Swapping side chains on a minibinder for a winged helix protein

The target was a bacterial winged helix DNA-binding domain-containing protein: MNKGLEKLLFNPVRLKILSFLFSIENASFKKLMEVSEASKGNISVQIKKLEDAGLIKVKKKFEGNYPLTLCKITLKGKTSFKIFLNSLQSFVKN

The starting design was a 74-residue minibinder: MKETLAQRVKRLLKEGDKEGAKREFDKALARVLARRLRRGVPREEAVRKHRRIRFAVHFYIEAMAAAYKHRRKQ

Structure prediction before any mutation:
């Protein structure tokens, strides 16, 4: 497994976020906070790290005056997560 | 018919049995740990790797269980 990818994904919050988005593809910030059980400050940091790595895209928009943050897994995110999963499966099989 | 570990875990998660899925992975990881110890991997190294992988797998299972629950509500 690539050490950079391993370091990025061996974090409880980031792993939960990417795992969830891998299955659901799209989710709001609020939903990801619920799934990860992370504080707003912590999840904001982790989402930015995933975005900076190109694994997710973040779109901020308004519904009226209500701000809404949406996260979507990218193709790079899906590919990277599959590599991570294959590494886990290989370890378990080996 | 031989169901793979991955297939069994996916089935258990779809059934809402995340603790069962965790147990299946724990069994597999215990076998790997035992095998690595028999092959001469230093105990401290083998246990450290086991803990790291188990930690990741359990968080992955938690997230997948949440994803399946989310789909059923939608």
């Amino acid at each position: 497994m690539n050490k950079g990818l391993e370091k990025l994904l061996f974090n409880p919050v980031r792993l939960k976020i990417l795992s969830f988005l891998f299955s659901i593809e799209n989710a709001s910030f609020k939903k990801l906070m619920e799934v990860s059980e992370a504080s707003k400050g912590n999840i904001s940091v982790q989402i930015k790290k995933l975005e900076d790595a190109g694994l997710i895209k973040v779109k901020k928009k308004f519904e009226g005056n209500y701000p809404l943050t949406l996260c979507k897994i990218t193709l790079k995110g899906k590919t990277s997560f599959k590599i991570f999963l294959n590494s886990l499966q290989s370890f378990v099989k080996n | 018919m031989k169901e793979t570990l991955a297939q069994r875990v996916k089935r258990l998660l779809k059934e809402g049995d995340k603790e069962g899925a965790k147990r299946e992975f724990d069994k597999a990881l215990a076998r790997v740990l035992a095998r690595r110890l028999r092959r001469g991997v230093p105990r401290e190294e083998a246990v450290r790797k086991h803990r790291r992988i188990r930690f990741a797998v359990h968080f992955y299972i938690e997230a997948m269980a949440a994803a399946y629950k989310h789909r059923r509500k939608q």

The site was mostly helical. The binder's third helix ran from the target's Leu88 and Phe91, past Phe10, Lys16 and Ser19, to Phe20, Ser23 and Ile24. Its second helix covered Phe91 and Val92 near the target's C-terminus. Nothing here was measured; every structure and outcome is a computed prediction.

The first mutant combined I53R and A66I. Ile53 had rested against the target's Leu88 and Phe91, and Ala66 against its Phe20 and Val35. Compared with the start, predicted binding was judged far worse. No reliable pose emerged, so contacts could not explain why, though a charge on a greasy patch or a beta-branched residue in the helix could be costly. The start remained the current lead.

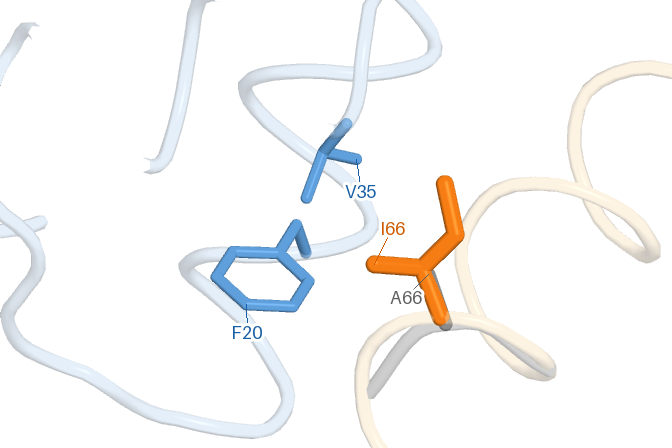
A66I laid onto the earlier design's pose, with the old side chain gray, the new one orange and the target's Phe20 and Val35 blue. These views use one predicted model apiece and draw its polar contacts as dashes; the text follows the consensus of the predictions, so the two can differ.

F59D replaced a phenylalanine that lay on the target's Pro12, Leu15 and Lys16. Predicted affinity improved greatly, and this mutant became the current lead. Asp59 gave up Leu15, still touched Pro12 and formed a salt bridge with Lys16. A negative charge probably suited the lysine's neighbourhood better than a bulky ring did.

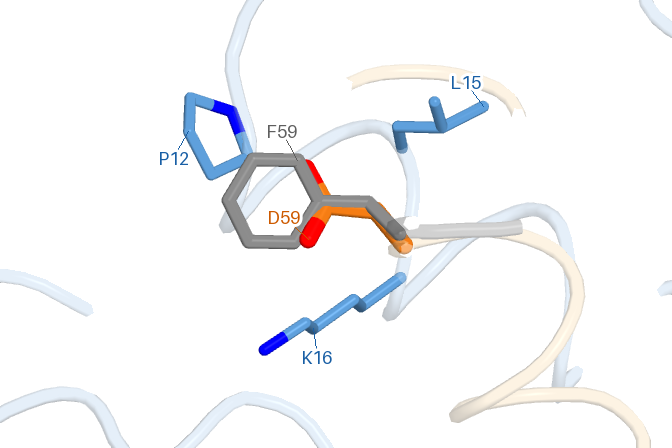
F59D beside the target's Pro12, Leu15 and Lys16.

Next came A28V and A56L. Ala28 had only grazed the target's Val92, while Ala56 sat on its Phe10. The model said the pair weakened the interface severely. Val28 now met Val92, and Leu56 added the target's Leu15 and Phe84, but the binder's Leu5, Phe25 and Leu29 all came away from Val92. Extra bulk at either position may have shifted how the helices sat.

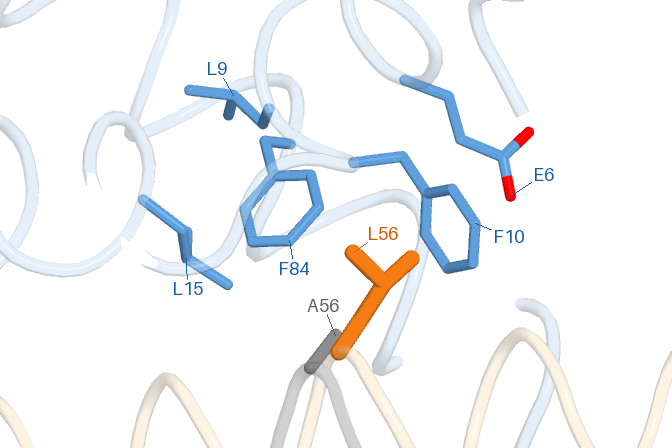
A56L among the target's Glu6, Leu9, Phe10, Leu15 and Phe84.

A56Y changed the same alanine, together with R71L, which removed an arginine that hydrogen-bonded to the target's Ser23 and touched its Ile24. Computed affinity stood far below that of the current lead. Tyr56 bonded to the backbone of the target's Glu6 and spread across nearby hydrophobic residues, while Leu71 kept only Ile24. The binder's Met64 also left Ser23. The large ring may have gained its contacts at the expense of the fit elsewhere, though the two swaps could not be separated.

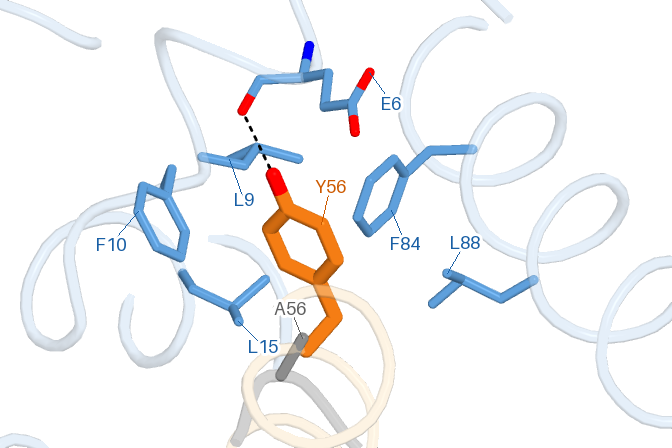
A56Y among the target's Glu6, Leu9, Phe10, Leu15, Phe84 and Leu88.

A56Q and M64Q placed glutamines where the alanine had touched the target's Phe10 and the methionine its Ser23. Set against the current lead, modelled binding was judged better, and both swaps were kept. Gln56 hydrogen-bonded to the backbone of the target's Leu9 and touched its Leu15 and Phe84. Gln64 bonded to the target's Ser19 and Ser23. Amides can both donate and accept hydrogen bonds, which plausibly suited these polar partners, but the gain belonged to the pair.

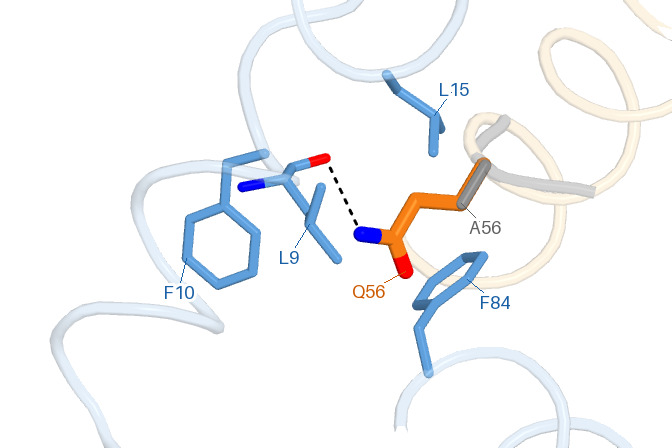
A56Q with the target's Leu9, Phe10, Leu15 and Phe84.

K49F and D59N altered a lysine lying on the target's Phe91 and the aspartate that touched its Leu15 and paired with its Lys16. Predicted affinity declined. Phe49 still met Phe91, but Asn59 touched only Lys16, without a salt bridge. The bridge from the binder's Arg52 to the target's Glu6 also disappeared. Since asparagine is close to aspartate in shape, the missing charge was a likely factor, although K49F may have contributed.

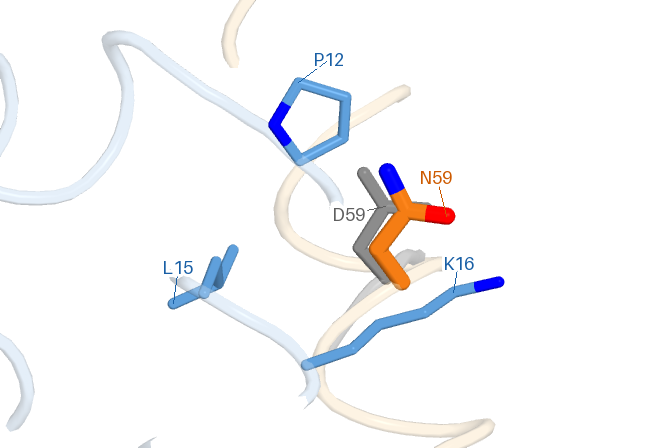
D59N near the target's Pro12, Leu15 and Lys16.

A66L enlarged the alanine facing the target's Phe20 and Val35. According to the model, the interface was about as strong as before, and the swap was not kept. Leu66 touched the same two residues, suggesting that there was room for a larger side chain but little to gain from one.

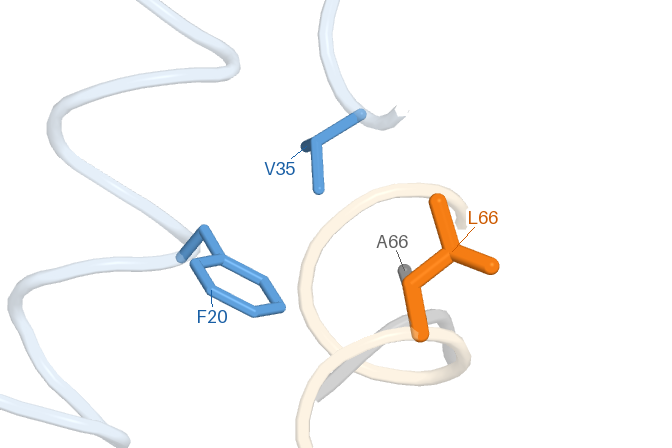
A66L against the target's Phe20 and Val35.

Y60F took the hydroxyl off a tyrosine that lay against the target's Phe81 and Leu85 and bonded through its own backbone to the target's Ser19. Expected affinity stood about level with that of the current lead, which stayed in place. Phe60 retained both packing partners, though the backbone bond dropped out. The ring seemed to matter more than the hydroxyl.

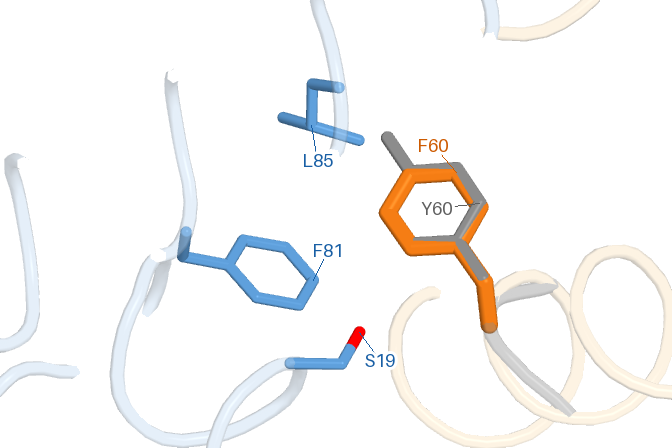
Y60F with the target's Ser19, Phe81 and Leu85.

D59M and R71E replaced the aspartate paired with the target's Lys16 and the arginine on its Ser23 and Ile24. Predicted binding was judged worse than the current lead's. Met59 covered the target's Pro12, Leu15 and Lys16 but could form no salt bridge, and Glu71 lost Ser23. This again fitted a preference for negative charge at binder position 59, with the caveat that two things changed.

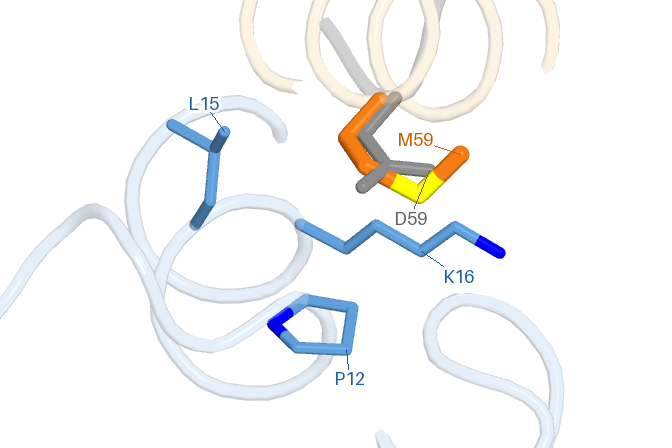
D59M beside the target's Pro12, Leu15 and Lys16.

V32A and A63G trimmed a valine on the target's Phe91 and Val92 and an alanine on its Lys16, Ser19 and Phe20. Computed affinity improved, making this the current lead. Both smaller residues only brushed their old partners. Meanwhile, the binder's Phe25 regained Val92, and its Arg35 bonded to the backbone of the target's Val92 and Lys93. Less bulk may have let the helices settle more comfortably. Asp59 stayed beside Lys16 but lost the salt bridge, so that exact pairing appeared dispensable here.

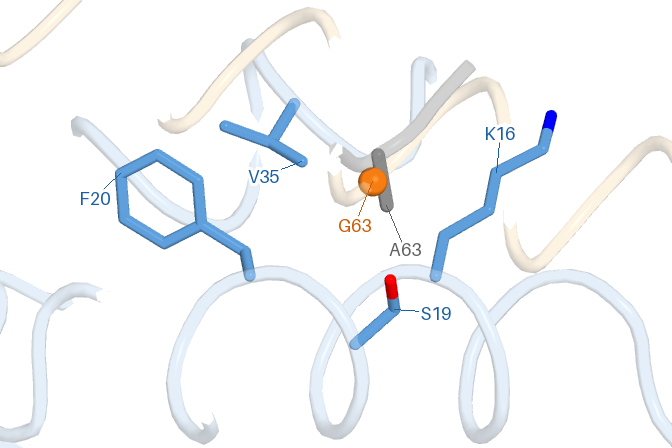
A63G facing the target's Lys16, Ser19, Phe20 and Val35.

A6Q was paired with R52K. The binder's Ala6 had no lasting target contact, while Arg52 formed a salt bridge with the target's Glu6 and touched its Phe10. The model said interface strength was essentially intact, and neither swap was adopted. Gln6 reached the target's Gln89, and Lys52 reproduced both of the arginine's contacts, so either positive residue seemed adequate.

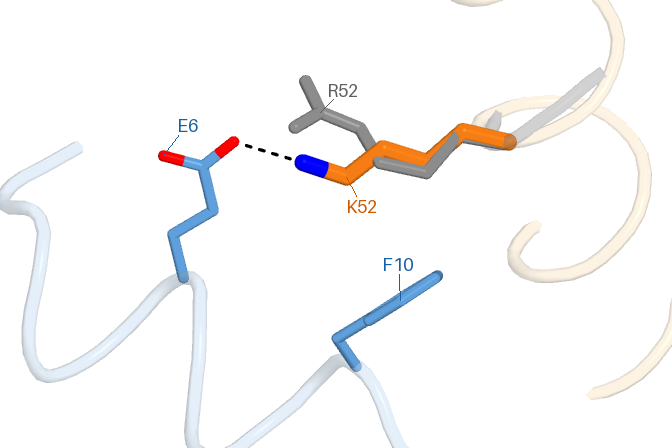
R52K with the target's Glu6 and Phe10.

R39Y and A67L changed an arginine bonded to the backbone of the target's Asn94 and an alanine set against its Phe20 and Ile24. Predicted affinity fell far below that of the current lead. Tyr39 found no stable partner. Leu67 added the target's Ser23, but the binder's Gln64 lost its bond to that serine and Arg71 came off Ile24. Crowding by the leucine, loss of the Arg39 bond, or both could have been responsible.

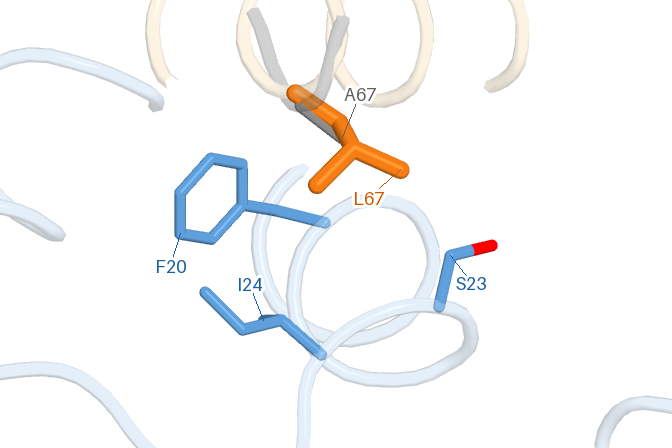
A67L against the target's Phe20, Ser23 and Ile24.

I53M and G63E replaced the isoleucine on the target's Phe91 and the glycine skimming its Lys16, Ser19 and Phe20. Modelled binding was judged worse. Met53 added the target's Leu88, and Glu63 pressed on all three of the glycine's neighbours plus the target's Val35. However, Asp59 left the target's Pro12 and Leu15, and Tyr60 lost its backbone bond to Ser19. A long, charged side chain at position 63 may have propped the helix away, though neither swap was tested alone.

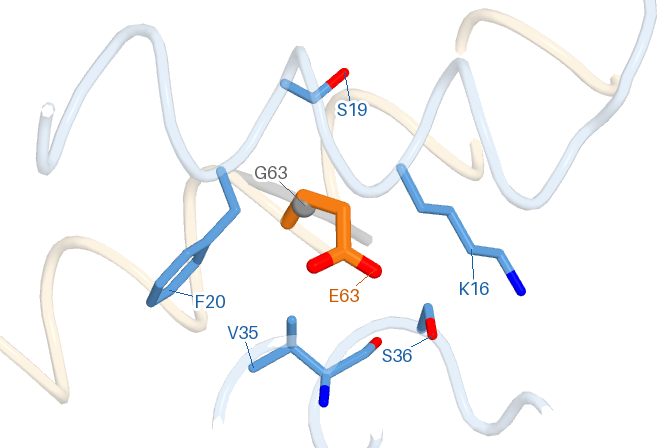
G63E among the target's Lys16, Ser19, Phe20, Val35 and Ser36.

Q56A and Y60F came next. Gln56 had bonded to the target's Leu9 backbone and touched its Leu15 and Phe84, while Tyr60 lay on its Phe81 and Leu85. Expected affinity held roughly steady, leaving the current lead unchanged. Ala56 touched the target's Phe10 and Phe84, and Phe60 kept the tyrosine's contacts. Since Y60F alone had been about neutral, Gln56 looked optional. That hinted at M64Q as the source of their earlier joint gain, without establishing it.

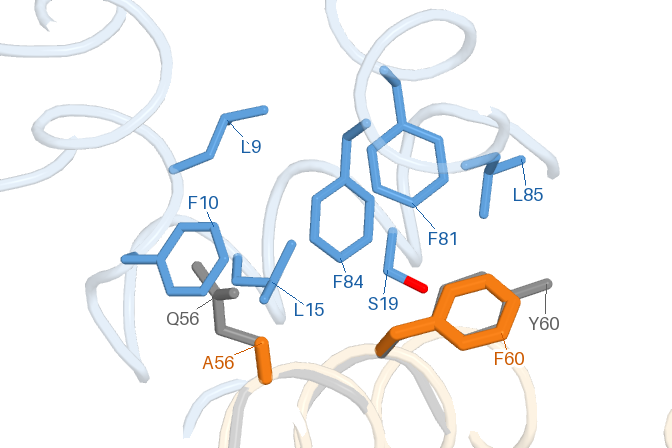
Y60F and Q56A with the target's Leu9, Phe10, Leu15, Ser19, Phe81, Phe84 and Leu85.

I53V and R71I altered the isoleucine on the target's Phe91 and the arginine that bonded to its Ser23 backbone and touched its Ile24. The model found the interface about equally strong, and the swaps were set aside. Val53 kept Phe91, and Ile71 kept Ile24 without the hydrogen bond, which apparently counted for little in this design.

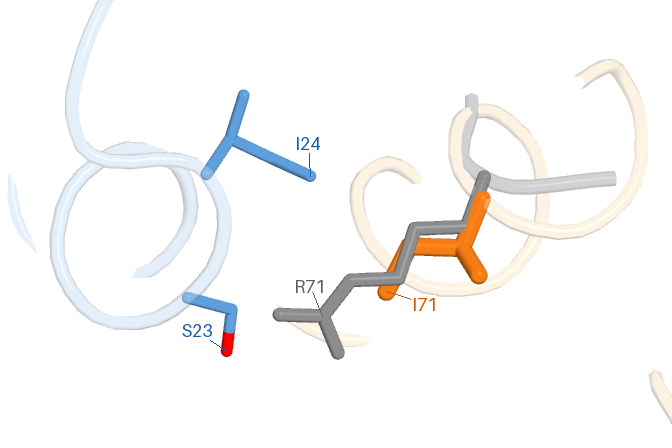
R71I beside the target's Ser23 and Ile24.

F25W and K49V changed a phenylalanine on the target's Val92 and the lysine on its Phe91. Computed affinity stood about level with that of the current lead, so neither was kept. Trp25 extended to the target's Leu88 and Gln89, and Val49 still touched Phe91, while the binder's Arg35 lost its bond to the target's Lys93 backbone. The contacts did not make clear why the broader packing brought no gain.

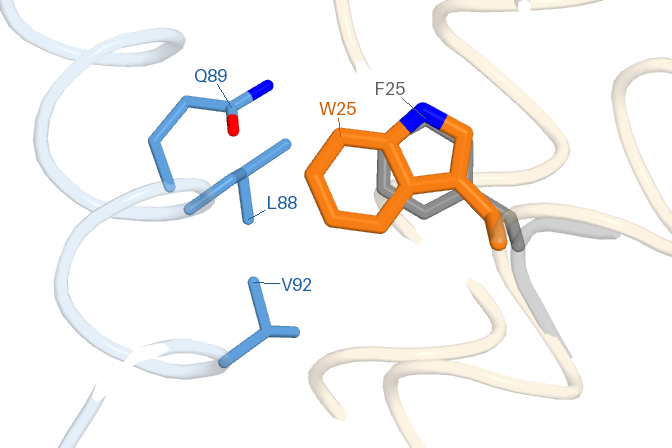
F25W with the target's Leu88, Gln89 and Val92.

The best design overall carried V32A, A56Q, F59D, A63G and M64Q, and was predicted to bind far better than the start: MKETLAQRVKRLLKEGDKEGAKREFDKALARALARRLRRGVPREEAVRKHRRIRFQVHDYIEGQAAAYKHRRKQ

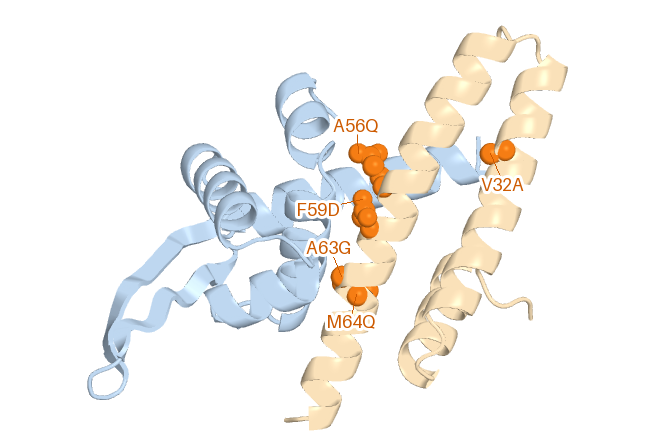
The whole final complex, with the target pale blue, the binder pale orange and the side chains that differ from the start as orange spheres.

Against this target, the predictions most clearly favored aspartate at binder position 59, beside the target's Lys16. On the evidence of paired swaps, they also favored glutamine at 64 to meet the target's Ser19 and Ser23, along with small residues at 32 and 63. Hydrophobic packing came from isoleucine or valine at 53 on the target's Phe91, an aromatic ring at 60 on its Phe81 and Leu85, and another at 25 on its Val92. Arginine or lysine at 52 paired with the target's Glu6, and the binder's Arg35, Arg36 and Arg39 held the backbone at the target's C-terminus. Position 56 accepted alanine or glutamine.

The choices to avoid, all inferred from double mutants, were leucine or tyrosine at 56, leucine at 67, glutamate at 63, arginine at 53, and the loss of Asp59 or Arg39. Overall, the predictions favored a binder that matched the target's lysine and serines with polar partners and stayed small where its helices lay close to the surface.